The binder covers a surface of the bacterial molybdenum cofactor carrier made of an exposed strand and the helices on either side of it. One helix offers a leucine among polar and charged side chains, and the other a largely hydrophobic patch of proline, alanine, tryptophan and threonine.

Target sequence: MPTIERIRSGGQTGADRGALDAARDAGIPITGWCPRGGWAEDAPDPPGVRAAYPELTETDTDDPADRTIRNVRDADATLIVVPAEAWHSPGTDLTRQAALRLGRPVLTLADDDLAPVTAWLETVGCRELNVAGPRESQAPGIHARTREVVRRLLRE

Starting design, a minibinder of 85 residues: GEFDFIDPDPNFYNAFFKIKVKKKYLSKVFRLFLKAGILTVKVKAQEDGSYIIYALAFWPNKNYLEINKDYFDELKKIGEFKQLN

The two are predicted to dock like this:
């Protein structure tokens, strides 16, 4: 089992935040690019998400694509957590597209079976994992689910 | 479909794949995909304990099918490997 040394995300509600919270619970460093002003749907005013997650760095643009691309680029691999197999959204599609265009490892998890994720992370030799997925408003409960997924990955 | 999130790139050969494998071969599939420049998109657990892995490549041209033939031969030995397009 490779040792994940750092968790990265964009700081948004839902999957992003669940991953950061799981890393903190485990004492694992966090990092990531967030939009200018730290914007997230639950933290619309500067310093936004950086008030609670000062480890995140703002991009110099409002464009969420920029921070998404940078987070994919700067990690060893990207895990996308979604509530179901057929689920997708513009945001998760962008993350997959960025990873594929940059030639970076990417995997979408739609169930509770972590065996493929563990095998994949080990094969990549992943030390810094970018975690992405829907906002909490798009997929209620995804924060808690992603927090549990990442908790399991960090303890295994 | 499984690849609806991506617009094809006309400057590249866009290849889409799937493979059905037993759990013990998951790591070998991922290694062979990495060597061939094939990126995993999704893994679906099956009721029989196997996994279907969906993957794609953006190669410079279709000659990469021949360049990567040995990796494809290895994939076919361990699972039901198929190009979808």
């Amino acid at each position: 089992m490779p040792t994940i040394e750092r968790i990265r995300s964009g700081g948004q509600t839902g999957a992003d935040r669940g991953a950061l919270d799981a890393a903190r619970d485990a004492g694992i460093p966090i990092t990531g690019w967030c939009p200018r002003g730290g914007w997230a749907e639950d933290a619309p005013d500067p310093p936004g998400v950086r008030a609670a997650y000062p480890e995140l760095t703002e991009t110099d643009t409002d464009d969420p694509a920029d921070r998404t691309i940078r987070n994919v680029r700067d990690a060893d691999a990207t895990l996308i957590v979604v509530p179901a197999e057929a689920w997708h959204s513009p945001g998760t599609d962008l993350t997959r597209q960025a990873a594929l265009r940059l030639g970076r490892p990417v995997l979408t998890l739609a169930d509770d079976d972590l065996a493929p994720v563990t095998a994949w992370l080990e094969t990549v030799g992943c030390r810094e994992l970018n975690v992405a997925g829907p906002r909490e408003s798009q997929a209620p409960g995804i924060h808690a689910r992603t927090r549990e997924v990442v908790r399991r990955l960090l303890r295994e | 479909g499984e690849f609806d999130f991506i617009d094809p790139d006309p400057n590249f050969y866009n290849a889409f794949f799937k493979i059905k494998v037993k759990k013990k071969y998951l790591s070998k599939v991922f290694r062979l995909f990495l060597k061939a420049g094939i990126l995993t998109v999704k893994v679906k657990a099956q009721e029989d304990g196997s996994y279907i892995i969906y993957a794609l490549a953006f190669w410079p041209n279709k000659n990469y099918l021949e360049i990567n033939k040995d990796y494809f031969d290895e994939l076919k030995k361990i699972g039901e490997f198929k190009q979808l397009n």

Every structure and outcome described here is computed rather than measured. Each round alters the best design so far and is ranked against it.

What does Ala45Glu do, where the binder's second strand just grazes the target's Asp111 and Asp113?

Prediction: The design ranks far lower, and Ala45 stays. The new carboxylate lies close to the target's Asp113, so repulsion between like charges is the likely cause.

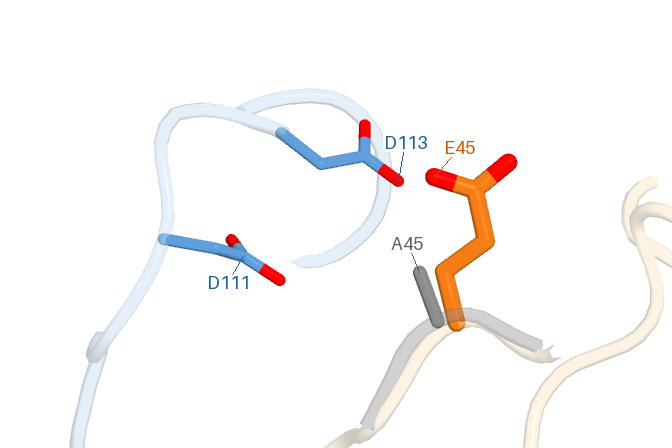
Ala45Glu near target Asp111 and Asp113, with the old side chain gray, the new one orange and target residues blue. Here and below, any dashes link polar atoms that lie close in one sampled model; the discussion ignores those that don't recur across predictions.

Ser27, in the binder's first helix, brushes the target's Ala119 and Thr123. How does Ser27Thr fare?

Prediction: It ranks about the same and is set aside. Threonine reaches those residues just as faintly, while the binder's Arg31 eases away from target Thr123.

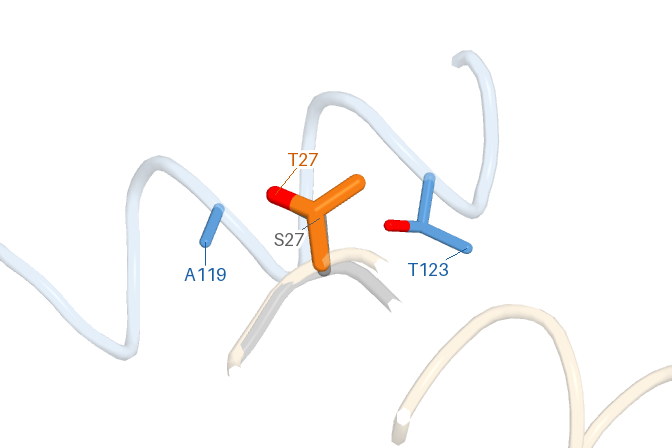
Ser27Thr beside target Ala119 and Thr123.

What follows from Phe58Leu, in the binder's third strand, where the ring rests on the target's Arg101?

Prediction: The ranking hardly moves, so Phe58 remains. Leucine leaves Arg101 and only skims target Leu100, and binder Leu39 parts from target Gly103. The ring seems dispensable in this setting.

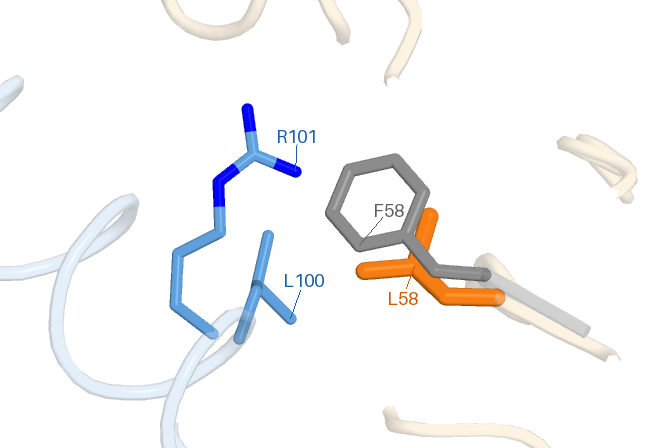
Phe58Leu with target Leu100 and Arg101.

Phe5, in the binder's N-terminal loop, lies against the target's Asp93, Arg96 and Leu100. What about Phe5Tyr?

Prediction: This ranks higher and becomes the best design so far. Tyrosine settles against target His88 and Asp93. Binder Ile6 now meets target Arg96, and binder Asp7 and Pro8 gain backbone hydrogen bonds to target Gln97 and Arg101, respectively. The more polar ring may suit these polar surroundings and help reseat the loop.

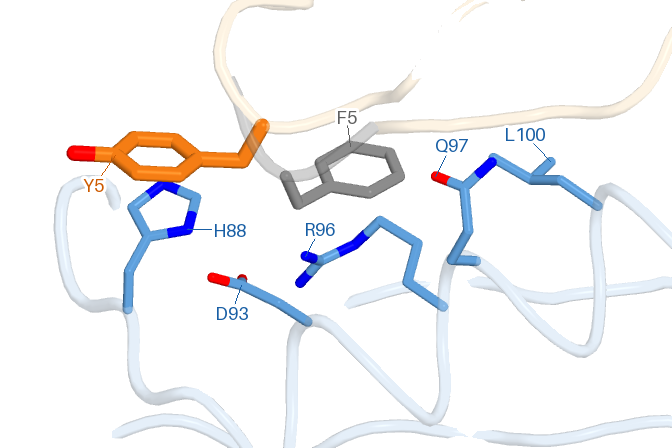
Phe5Tyr among target His88, Asp93, Arg96, Gln97 and Leu100.

Binder Tyr5 touches the target's His88 and Asp93, Ala45 grazes its Asp111 and Asp113, and Lys62, in the binder's second helix, makes no lasting contact. How does Tyr5Lys + Ala45Gly + Lys62Glu compare?

Prediction: The combination ranks higher, and all three changes carry forward. Lys5 keeps the tyrosine's partners, Gly45 and Glu62 have no stable hold on the target, and binder Phe58 comes back against target Arg101. Lysine may suit the acidic Asp93, but this round cannot credit any single change.

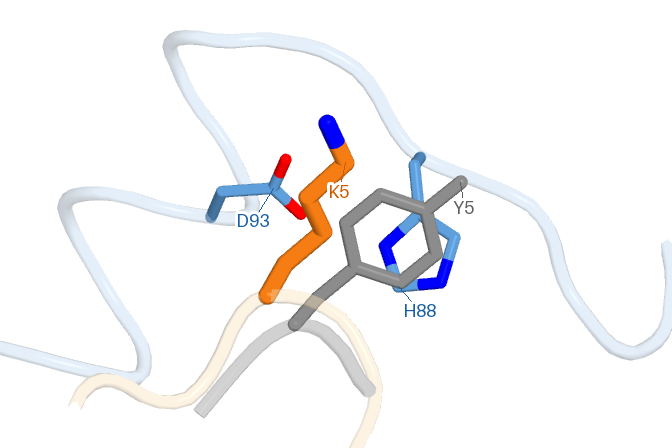
Tyr5Lys beside target His88 and Asp93.

Trp59, in the binder's third strand, has no lasting contact with the target. What comes of Trp59Tyr?

Prediction: The two designs rank about level, and Trp59 is retained. Tyrosine also stays off the target, which probably explains the indifference.

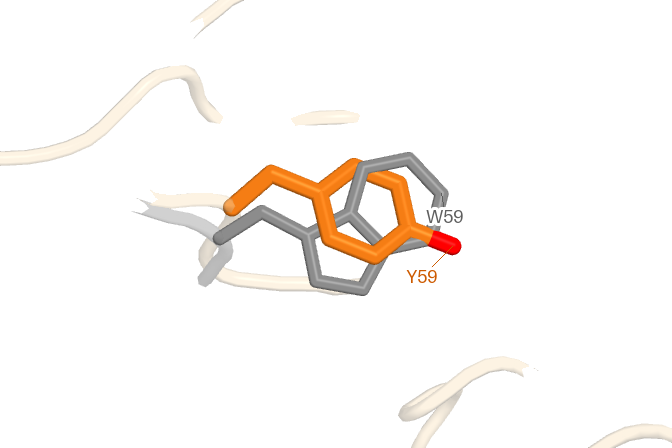
Trp59Tyr, with no target residue near enough to draw.

How does Leu56Phe fare, at a position in the binder's third strand that leans on the target's Leu100?

Prediction: It ranks lower and is dropped. Phenylalanine still meets Leu100, but binder Pro8 loses its backbone hydrogen bond to target Arg101. The bulky, rigid ring may nudge the N-terminal loop out of place.

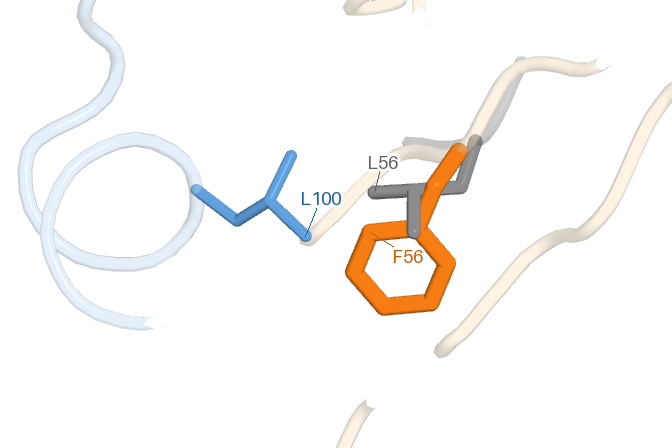
Leu56Phe next to target Leu100.

Leu26, in the binder's first helix, sits against the target's Pro116. What does Leu26Phe bring?

Prediction: The rank is essentially unchanged, so Leu26 stays. The ring spreads over target Ala115, Pro116 and Ala119, and binder Lys23 reaches Ala115, but binder Tyr51 comes off Pro116. The gains and the loss may cancel.

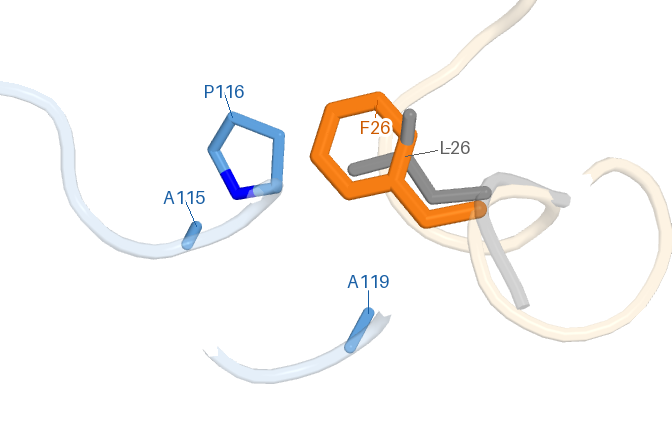
Leu26Phe with target Ala115, Pro116 and Ala119.

What happens with Leu39Val, where the binder's second strand meets the target's Leu100 and Gly103?

Prediction: Valine ranks lower, and leucine is kept. The shorter side chain holds Leu100 but misses Gly103, and binder Asp7 loses its backbone hydrogen bond to target Arg101. Leucine's reach seems useful for filling this spot.

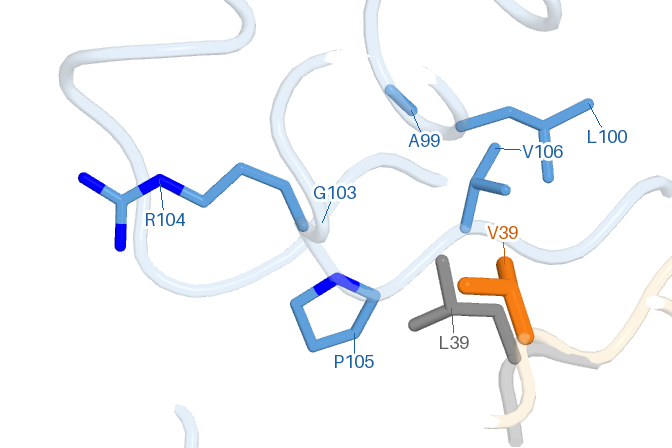
Leu39Val near target Leu100, Gly103, Arg104 and Val106.

Asp7, in the binder's N-terminal loop, makes backbone hydrogen bonds to the target's Gln97 and Arg101. Where does Asp7Glu land?

Prediction: It ranks alongside the best design so far and is not adopted. Glutamate keeps those bonds and adds a salt bridge to Arg101. Exposed charge pairs often gain little over contact with water, which may be the case here.

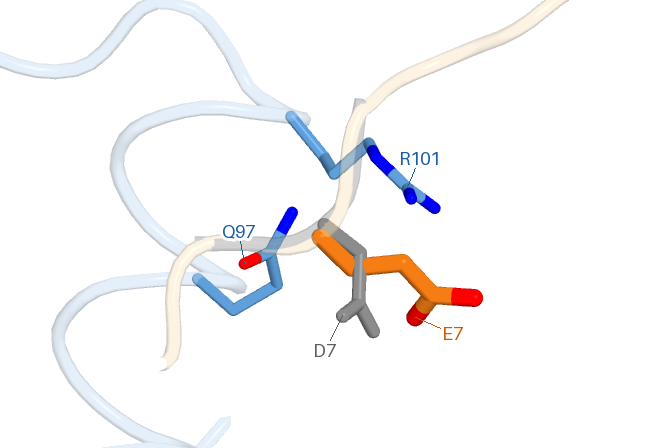
Asp7Glu beside target Gln97 and Arg101.

Phe30, in the binder's first helix, covers the target's Ala119, Trp120 and Thr123. What is the effect of Phe30Ile?

Prediction: The result ranks lower, leaving Phe30 in place. Isoleucine touches the same residues, so the contacts alone do not explain the drop. A broad aromatic face may cover this patch more snugly.

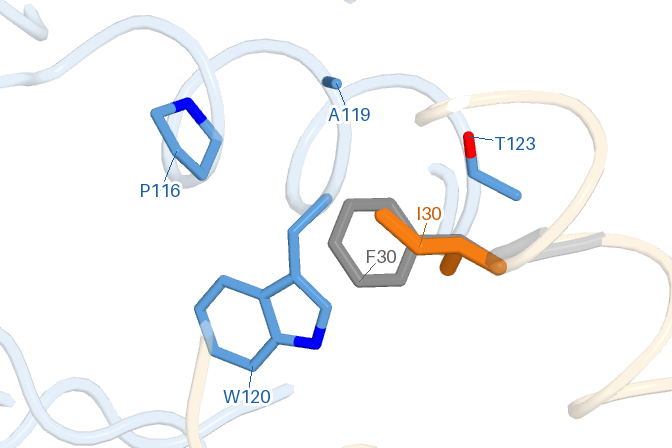
Phe30Ile with target Pro116, Ala119, Trp120 and Thr123.

Thr40, in the binder's second strand, hydrogen bonds to the backbone of the target's Val106. How does Thr40Ser compare?

Prediction: Serine ranks higher and carries forward. It gives up that bond and rests against target Leu100. Binder Ile6, Leu34 and Leu39 gain contact with target Gln97, Pro105 and Arg104, respectively. Meanwhile, binder Lys5 leaves target Asp93, Ile6 leaves Leu100, and binder Asp7 loses its backbone bond to target Arg101. Removing a methyl group may let the strand settle more comfortably against the target.

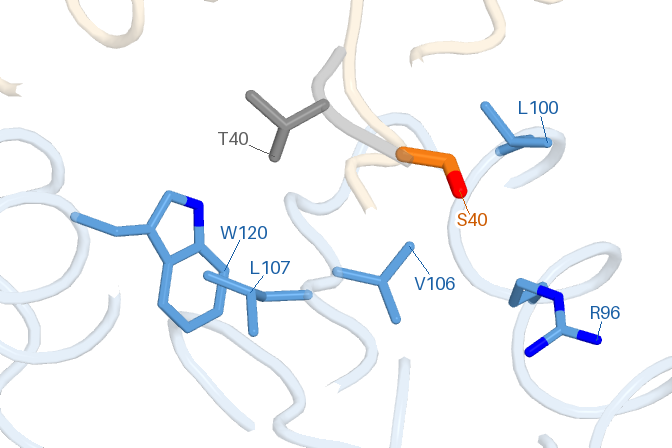
Thr40Ser among target Arg96, Leu100, Val106, Leu107 and Trp120.

What does Leu56Met do to the binder's third strand, where leucine rests on the target's Leu100?

Prediction: The ranking holds about steady, and Leu56 remains. Methionine keeps that contact, and binder Phe58 gains one with target Gln97. A flexible chain apparently fits where the stiffer phenylalanine does less well.

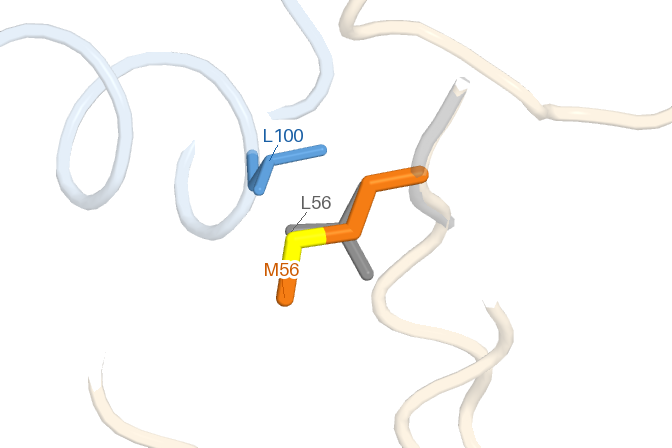
Leu56Met next to target Leu100.

Arg31, in the binder's first helix, only skims the target's Thr123. What about Arg31Phe?

Prediction: It ranks about the same and is left behind. The ring meets Thr123 just as lightly, suggesting that this position lies at the fringe of the interface.

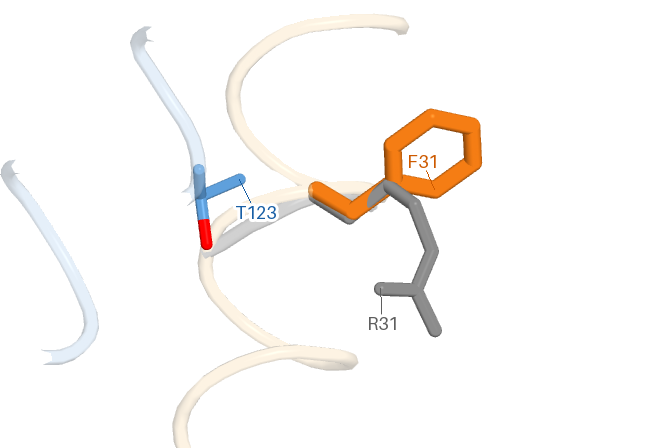
Arg31Phe near target Thr123.

How does Val43Ile fare, where the binder's second strand lies against the target's Pro116?

Prediction: There is little to separate the two, so Val43 stays. Isoleucine keeps Pro116 and also reaches target Leu107. There seems to be room for the extra carbon, but little benefit from it.

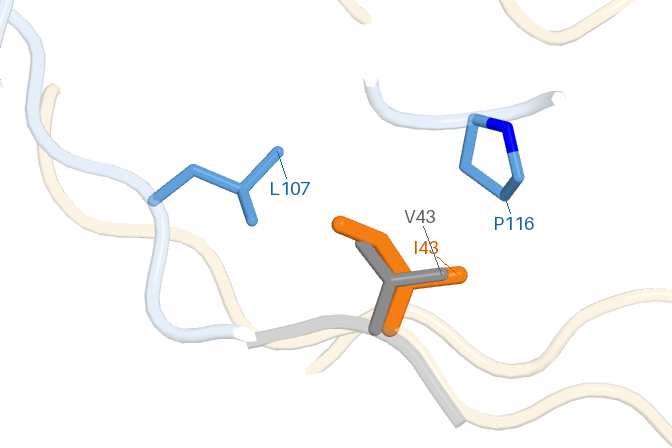
Val43Ile with target Leu107 and Pro116.

What comes of Ser27Ile, where the serine in the binder's first helix grazes the target's Ala119 and Thr123?

Prediction: The design ranks about level, and Ser27 is kept. Isoleucine sits more fully on Ala119, but, as with threonine, added bulk seems to matter little here.

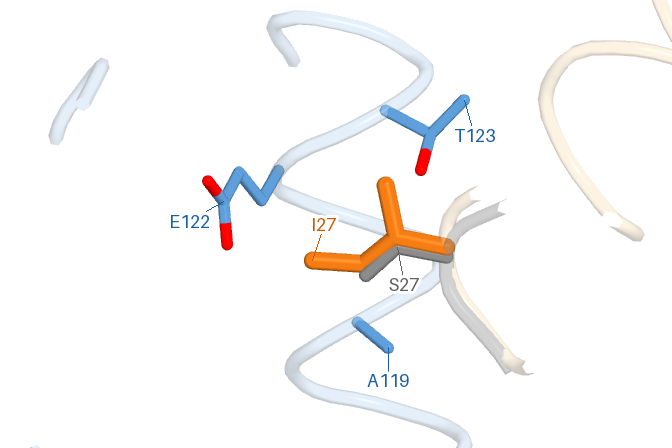
Ser27Ile beside target Ala119, Glu122 and Thr123.

The best design overall carries Phe5Lys + Thr40Ser + Ala45Gly + Lys62Glu. It ranks far higher than the start, and its interface is predicted with confidence.

Final sequence: GEFDKIDPDPNFYNAFFKIKVKKKYLSKVFRLFLKAGILSVKVKGQEDGSYIIYALAFWPNENYLEINKDYFDELKKIGEFKQLN

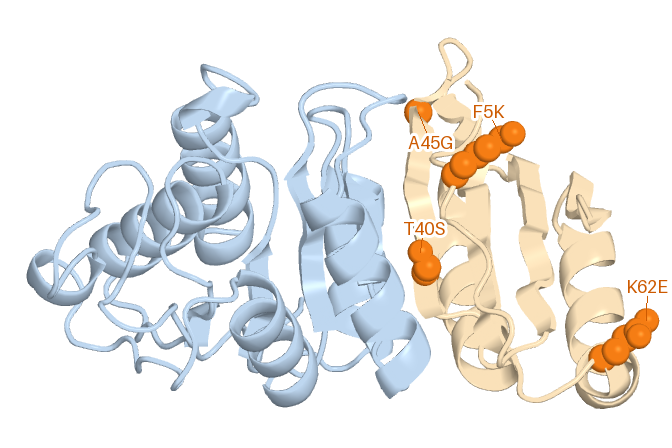
The final complex, with the target pale blue, the binder pale orange and side chains that differ from the start as orange spheres.

What does this target want from a binder?

The predictions favor a strand that pairs with the target's own: binder Leu39 and Val41 form backbone hydrogen bonds with target Val106, and Val41 also with target Thr108. Along the binder's strand, leucine is preferred to valine at 39 and serine to threonine at 40, while 43 accepts valine or isoleucine.

On either side, they favor hydrophobic side chains of suitable shape. Binder Leu26, Phe30 and Leu34 cover the target helix running from Pro116 to Val124, with the aromatic ring preferred to isoleucine at 30. Against target Leu100, binder position 56 does better with leucine or methionine than with phenylalanine.

Polar contacts line the modelled rim. Binder Asp7 and Tyr51 hydrogen bond to target Gln97 and Asp113, and binder Asp9 and Lys44 form salt bridges with target Arg101 and Glu85, respectively. At binder position 5, tyrosine outranks phenylalanine, while lysine is supported only as part of a combination.

The clearest thing to avoid is a negative charge at binder position 45, beside target Asp113. Extra contact alone, as at binder positions 7, 26, 27 and 43, brings no clear predicted gain.